Editing a minibinder for an Acinetobacter glycosyltransferase

The target is a glycosyltransferase family A protein from Acinetobacter, possibly a single domain of it: LENKDFNVILIDKPNGGVSTARNAGLSQSKGDLIAFLDSDDKWFPNKLEKQLNLLNEYPEIDLLGCAFDGLYLENEPNGKLLKIEINNLIFKNYFQPSTVIMKKKVFKEIGYFDENQKYAEEGNYFIRIADKFNCFFCNMKVINYGDGKSGFGASGLSANLKEMHKGFVKNLKFAYKNNLISFNKYILALTVEQLKYIRRVIIVGLKK

Its site consists of largely hydrophobic strands and the helices and loops around them. The starting design is a 73-residue minibinder: MSDDERAPYELEADEGRVRVLSLASPDDPDDDRNVIILVRTGAGLDIIITFPGPLGYDPAEIAAVVERVLGRR

Predicted structure:
Amino acid sequence: LENKDFNVILIDKPNGGVSTARNAGLSQSKGDLIAFLDSDDKWFPNKLEKQLNLLNEYPEIDLLGCAFDGLYLENEPNGKLLKIEINNLIFKNYFQPSTVIMKKKVFKEIGYFDENQKYAEEGNYFIRIADKFNCFFCNMKVINYGDGKSGFGASGLSANLKEMHKGFVKNLKFAYKNNLISFNKYILALTVEQLKYIRRVIIVGLKK
Amino acid sequence: MSDDERAPYELEADEGRVRVLSLASPDDPDDDRNVIILVRTGAGLDIIITFPGPLGYDPAEIAAVVERVLGRR
Repeated sequence: LENKDFNVILIDKPNGGVSTARNAGLSQSKGDLIAFLDSDDKWFPNKLEKQLNLLNEYPEIDLLGCAFDGLYLENEPNGKLLKIEINNLIFKNYFQPSTVIMKKKVFKEIGYFDENQKYAEEGNYFIRIADKFNCFFCNMKVINYGDGKSGFGASGLSANLKEMHKGFVKNLKFAYKNNLISFNKYILALTVEQLKYIRRVIIVGLKK
Repeated sequence: MSDDERAPYELEADEGRVRVLSLASPDDPDDDRNVIILVRTGAGLDIIITFPGPLGYDPAEIAAVVERVLGRR
């Protein structure tokens, strides 16, 4: 990554939300691997090296995400590699875009983020990917997640608790309507999301 | 000409470093834009960097993000 053969392309377009921005980058990508970075997050210096080593060691991995302070599995060893399926994703979002590297074949088959979804948009995308591809989470921290973006008080989309909740529910409905989860799992996941939403609202209220 | 045909940004690449020389948004507060930087590395990895919208962007912050990604790898 330090060689002089890199190419930097700037895309400047009318604001259509983050999904349209990621899609603009995807449409111009040509690499065998695709990574994302939200500019208010910061990659640790060793992130790419560690993830690329894992992708080389485990060629079955089609998409790899990792931890940050807001998503670290305290009950698992550091660096543990976990396969993530749809039945995991409906209860916890394991894939923060700034941690993700995915193979080009994933983009070629799945295509784009849904530009009509403005909140929790990555959940729809990663559910579609997990339906057809091998998605893994490595329990090691690789980013500084943007200041205040631990779901509360940050500028940007994550600060709108109600709209995020609607987005999470939309992702669950998508999974159920497409026969990716059973009715019982759908109802359970809805219940869990409702409880998490109430908890988020209470936490934000106590911080004021 | 369409808004997409404007060339609002100047970037300078110098031996694996990229600097943002100018941005268009400071002169037009009504110009609500997405800015995306696509880095195509020589190692087959493409990095899609999205900047927050609808708030604009700070040239120094854009340059710092790009340089961090490029300068470490």

All structures and binding outcomes here are computed predictions, with no laboratory measurement behind them.

What does N34Q/L45V do in the binder's third and fourth strands? It gives a predicted gain and becomes the current lead. The longer glutamine keeps the hydrogen bonds to target K13, N15, G16 and T20 and also reaches the backbone of G17. Valine trades target I34 for L52. Either edit could be responsible.

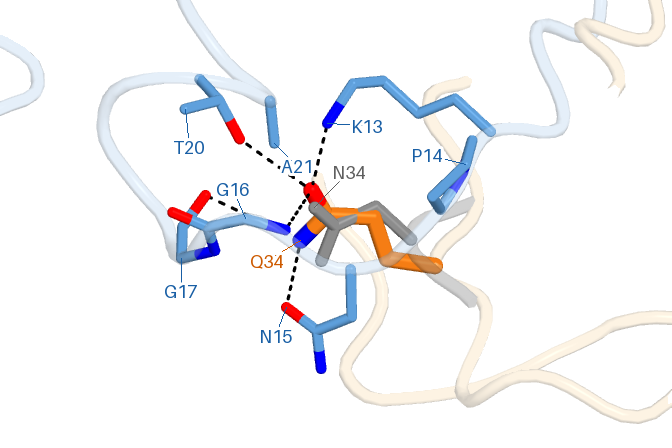
N34Q near target K13, N15, G17 and T20, with the old side chain gray, the new one orange and target residues blue. In every panel, a dashed line is a polar contact in that particular model; the text counts only contacts that most of the models share.

How does R40E fare in the third strand? Predicted affinity is about the same, so the current lead stays. Glutamate removes a positive charge near target K30, but gives up contact with that lysine and a hydrogen bond to target Q28. The effects may cancel.

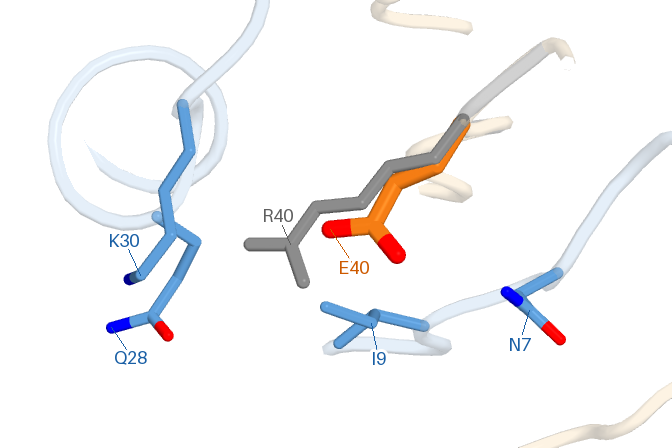
R40E beside target N7, Q28 and K30.

What about I37E, on the same strand? It is expected to reduce affinity sharply. Both side chains lie against target L10, so the likely cost is placing a charge, which prefers water, against a hydrophobic surface.

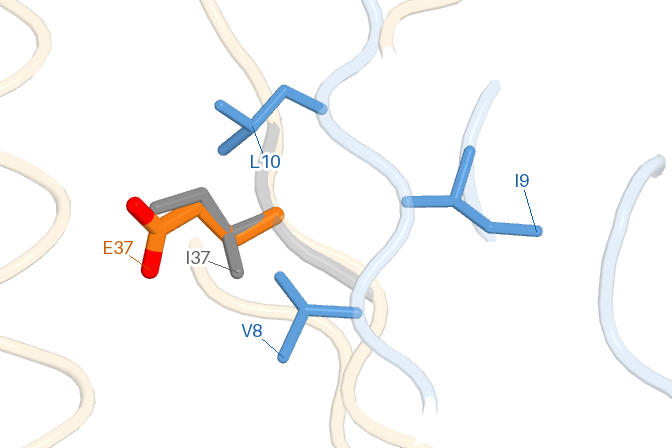
I37E with target V8, I9 and L10.

Does V18Y/I49M, in the second and fourth strands, change anything? The prediction hardly moves, and neither edit is kept. Tyrosine still meets target V8, while methionine keeps target L37 and loses S39. Both apparently preserve enough nonpolar contact.

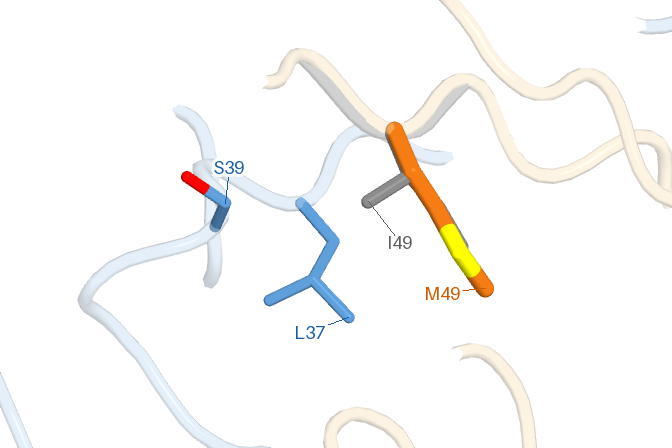
I49M next to target L37 and S39.

What follows from L21F/G42D, in the second strand and a loop? This candidate is predicted to match the current lead, which stands. Phenylalanine adds contacts with target I9, I11 and Q28, and aspartate only grazes target K4. The extra packing brings no evident benefit.

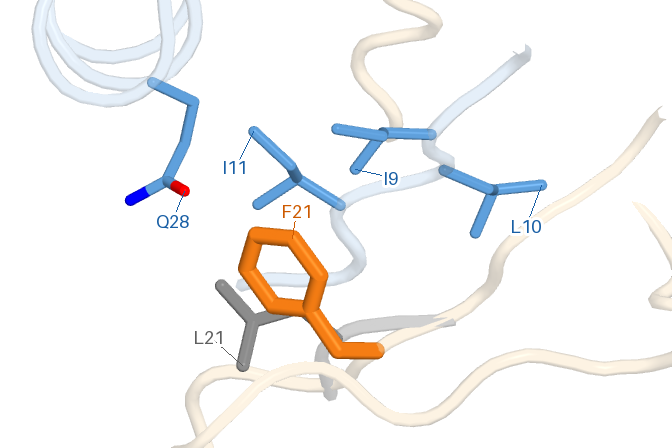
L21F among target I9, I11 and Q28.

How does D46G/L70Q, in the fourth strand and the helix, compare? It brings a large predicted loss, and the binder cannot be placed reliably. Binder D46 had hydrogen bonded to the backbone of target K30, G31, L33 and A35, while binder L70 rested on target W43. Glycine may loosen the strand, and polar glutamine may suit the tryptophan poorly.

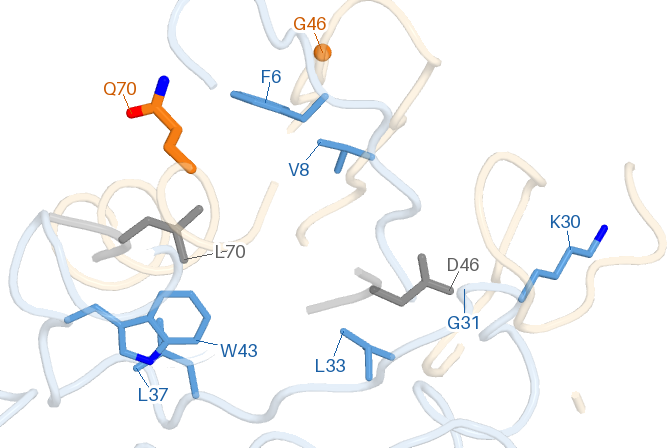
D46G/L70Q overlaid on the earlier pose, near target K30, G31, L33 and W43.

What is the effect of R19E/E67D? Predicted binding is essentially unchanged, and the edits are dropped. In the second strand, binder position 19 loses contact with target I9 but keeps its backbone bonds to V8 and L10, which need no particular side chain. Binder position 67, in the helix, has no steady contact either way.

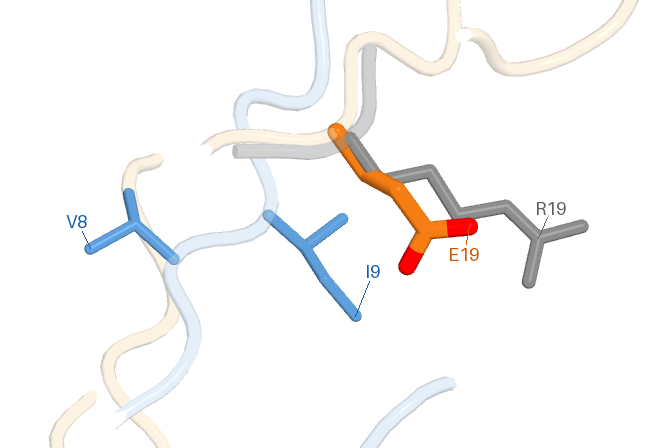
R19E alongside target V8 and I9.

Where does D32P/V45L leave the design? It stays about level in predicted affinity, and the current lead holds. The loop proline retains the backbone bond to target N15, and leucine returns from target L52 to I34. This hints that N34Q drove the earlier gain, though D32P clouds the comparison.

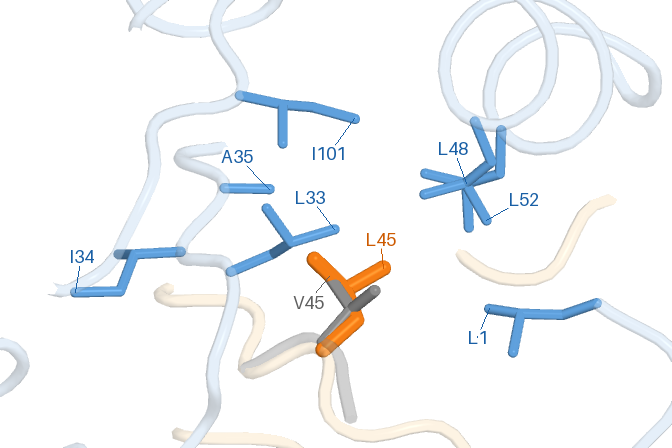
V45L amid target L33, I34, L48 and L52.

What does S22V do in the second strand? It yields a large predicted gain and joins N34Q/L45V in the current lead. The residue itself only brushes the target, at D12 before and L10 after, but the strand's pairing shifts by two residues. Binder R19 now bonds with target F6 and V8, and binder V18 and V20 rest on F6 and V8 respectively. Valine favors strand geometry and may stabilize this alignment.

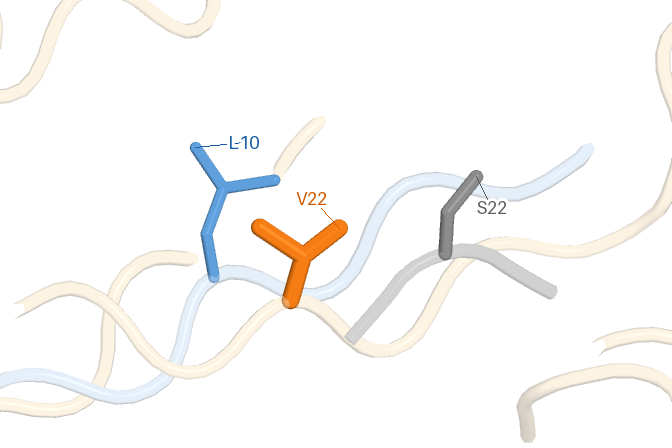
S22V near target L10, with the old binder overlaid on the new pose.

How does Q34L/G44A, in the third and fourth strands, turn out? Affinity is expected to fall steeply, and no dependable pose emerges. Leucine cannot make glutamine's side-chain hydrogen bonds around target N15 and T20. Alanine may also crowd the spot where glycine paired with target D32 and L33.

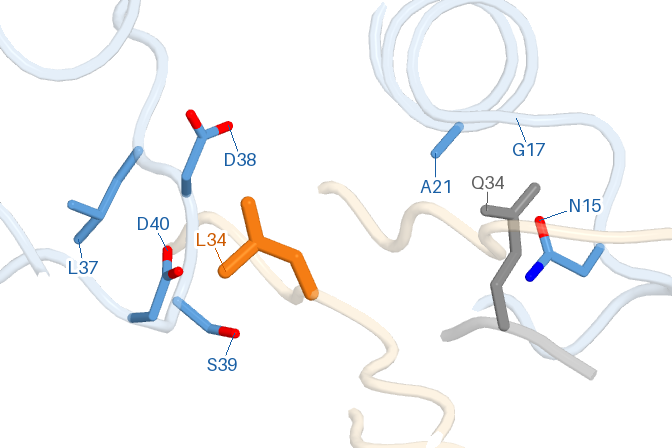
Q34L overlaid on the earlier pose, near target N15, G17 and A21.

And L21T, in the second strand? This is a predicted loss. The backbone bonds to target V8 and L10 survive, but the shorter, more polar threonine no longer covers target I9, which probably explains the cost.

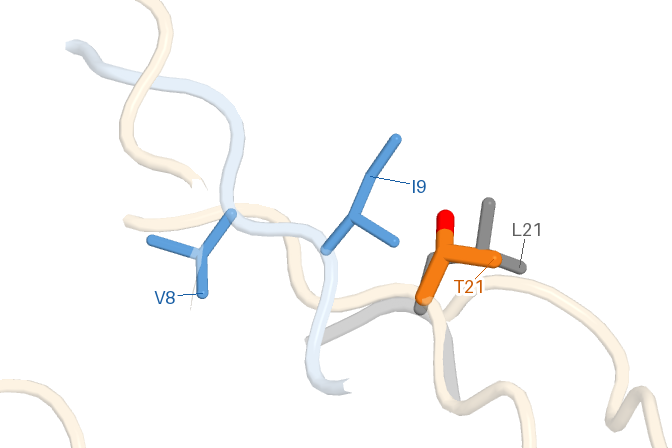
L21T facing target V8 and I9.

What comes of V18H/R40Q, in the second and third strands? The pair is expected to reduce affinity greatly. Histidine still meets target F6 but is more polar than valine, and glutamine lets go of target Q28 and K30. The tolerance of R40E casts suspicion on histidine, although that candidate preceded the strand shift.

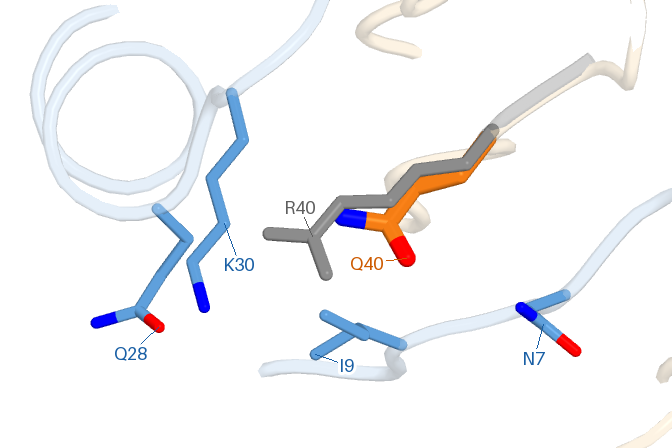
R40Q with target N7, Q28 and K30.

What if the same two strands carry L23I/L38V? A large predicted loss results. Both leucines had touched target I9 and Q28, whereas isoleucine meets target L10 and valine meets target G25. Several backbone bonds along the binder's second strand also vanish. Side chains that branch close to the backbone may fit poorly at one or both positions.

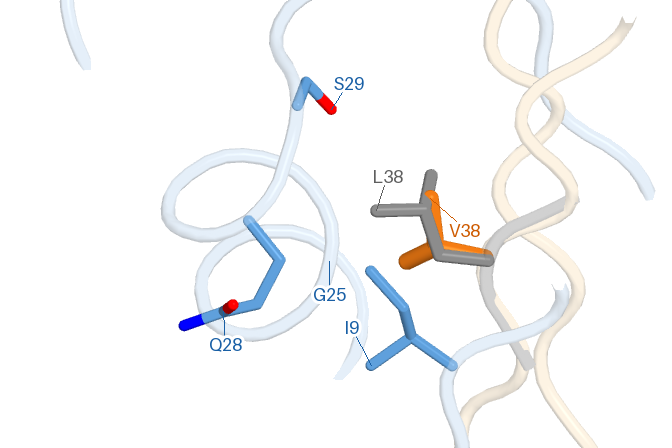
L38V near target I9, G25 and Q28.

How does R40W/L70Y perform? It is predicted to bind far more weakly. Tryptophan lies against target I9 and K30, but tyrosine loses the helix contact that leucine made with target W43, and the second strand loses backbone bonds to target F6. The blame cannot be assigned to one edit.

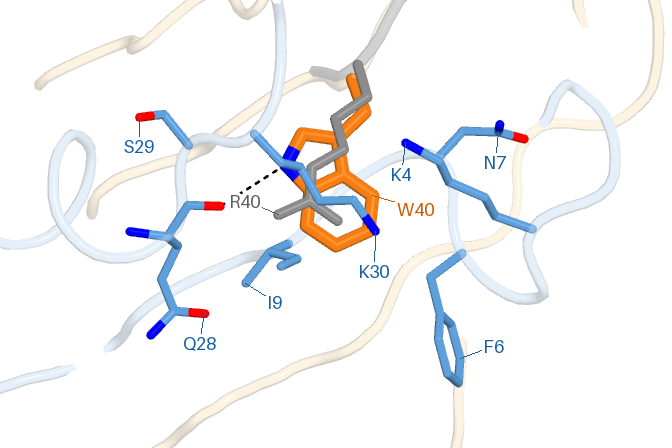
R40W beside target N7, I9, Q28 and K30.

What happens with I48V/Y57R, in the fourth strand and a loop? The predicted loss is large. The smaller valine keeps target G25 and F36 but no longer reaches L26 or I34. Arginine forfeits tyrosine's packing against target L10 and D12 and its hydrogen bond to D12. Both edits plausibly contribute.

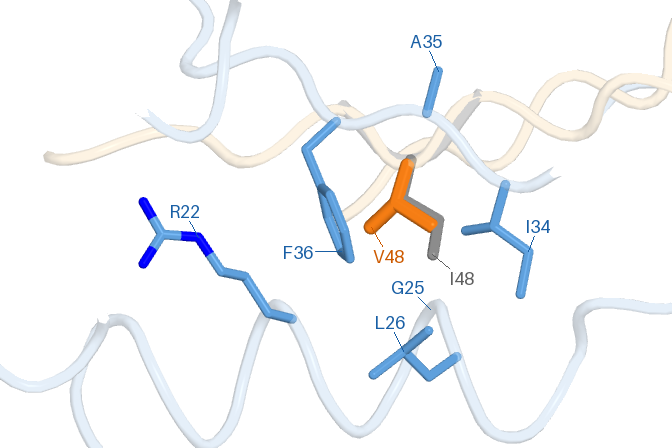
I48V among target G25, L26, I34 and F36.

What does I36W/R40I do to the third strand? It is expected to reduce affinity severely, leaving the binder's placement uncertain. Binder I36 had fitted among target I11, K13 and A21, where tryptophan may be too bulky. Losing the arginine's contacts with target Q28 and K30 could add to the cost.

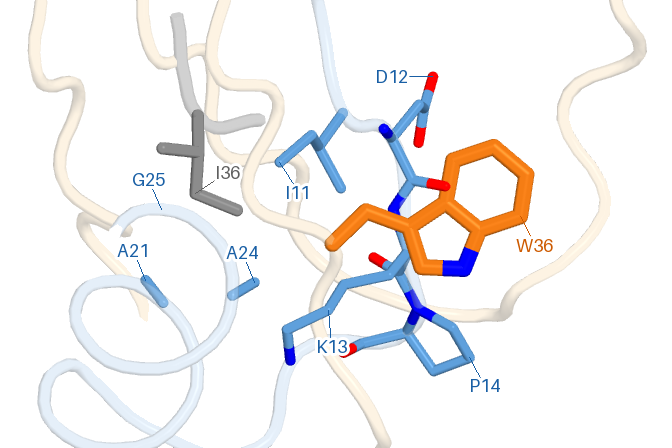
I36W overlaid on the earlier pose, near target I11, K13 and A21.

How does M1Y/L21F compare with the current lead? It gives a predicted loss. The binder's first residue has no steady contact in either form, while phenylalanine loses leucine's contact with target I9. The ring reached I9 before the strand shifted, so its fit seems to depend on the alignment, though M1Y is not ruled out.

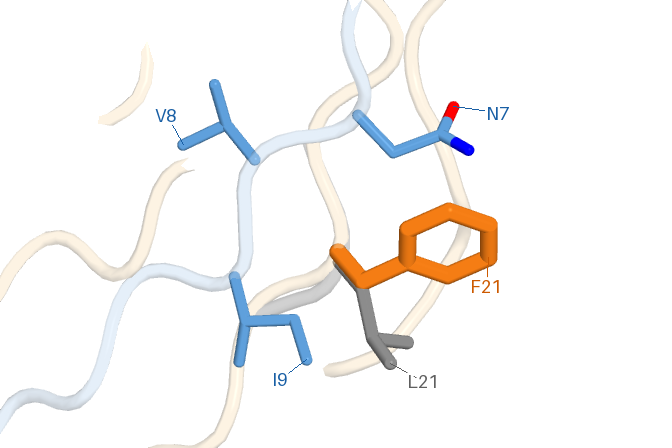
L21F with target N7, V8 and I9.

What does A24R bring to the second strand? It is expected to reduce affinity. Alanine scarcely reached target D12, whereas arginine lies against it and forms a salt bridge. These contacts do not explain the loss.

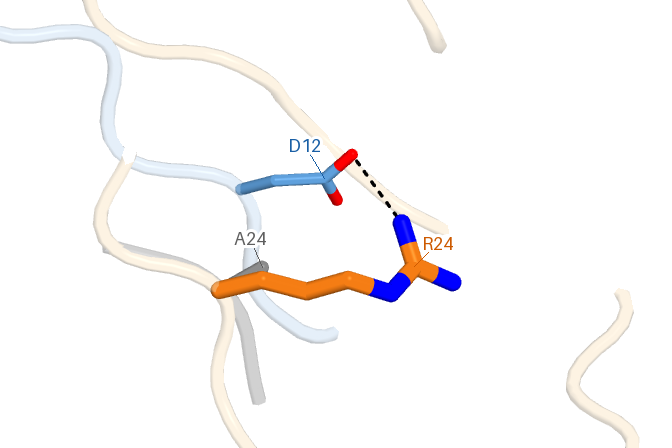
A24R next to target D12.

The best design overall carries S22V/N34Q/L45V, a large predicted gain over the start: MSDDERAPYELEADEGRVRVLVLASPDDPDDDRQVIILVRTGAGVDIIITFPGPLGYDPAEIAAVVERVLGRR

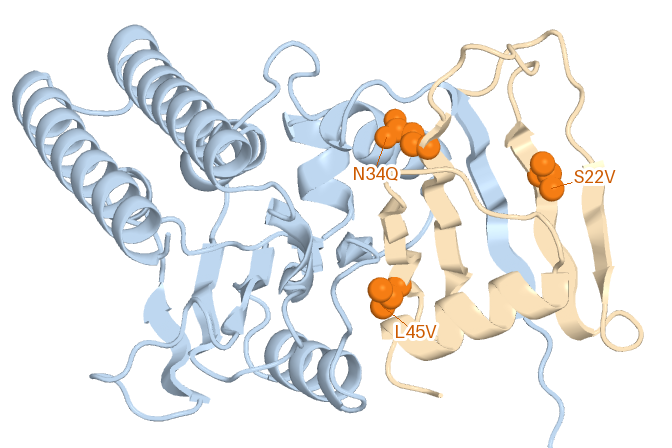
The final complex, with the target pale blue, the binder pale orange and the side chains that differ from the start as orange spheres.

The predictions favor a binder that pairs backbone to backbone with the target's strands and covers their nonpolar side chains. In the binder's second strand, that means valine at 22 and, in the resulting alignment, leucine at 21 against target I9. Binder position 37 favors a hydrophobic residue over an acid.

Paired edits give less certain support to binder Q34 for hydrogen bonds around target N15, binder G44 and D46 for strand pairing, and binder V18, L23, I36, L38, I48, Y57 and L70 for closely fitted packing. The predictions argue against shrinking or enlarging those packed side chains or making them polar, and against counting on an added contact or salt bridge to enhance affinity.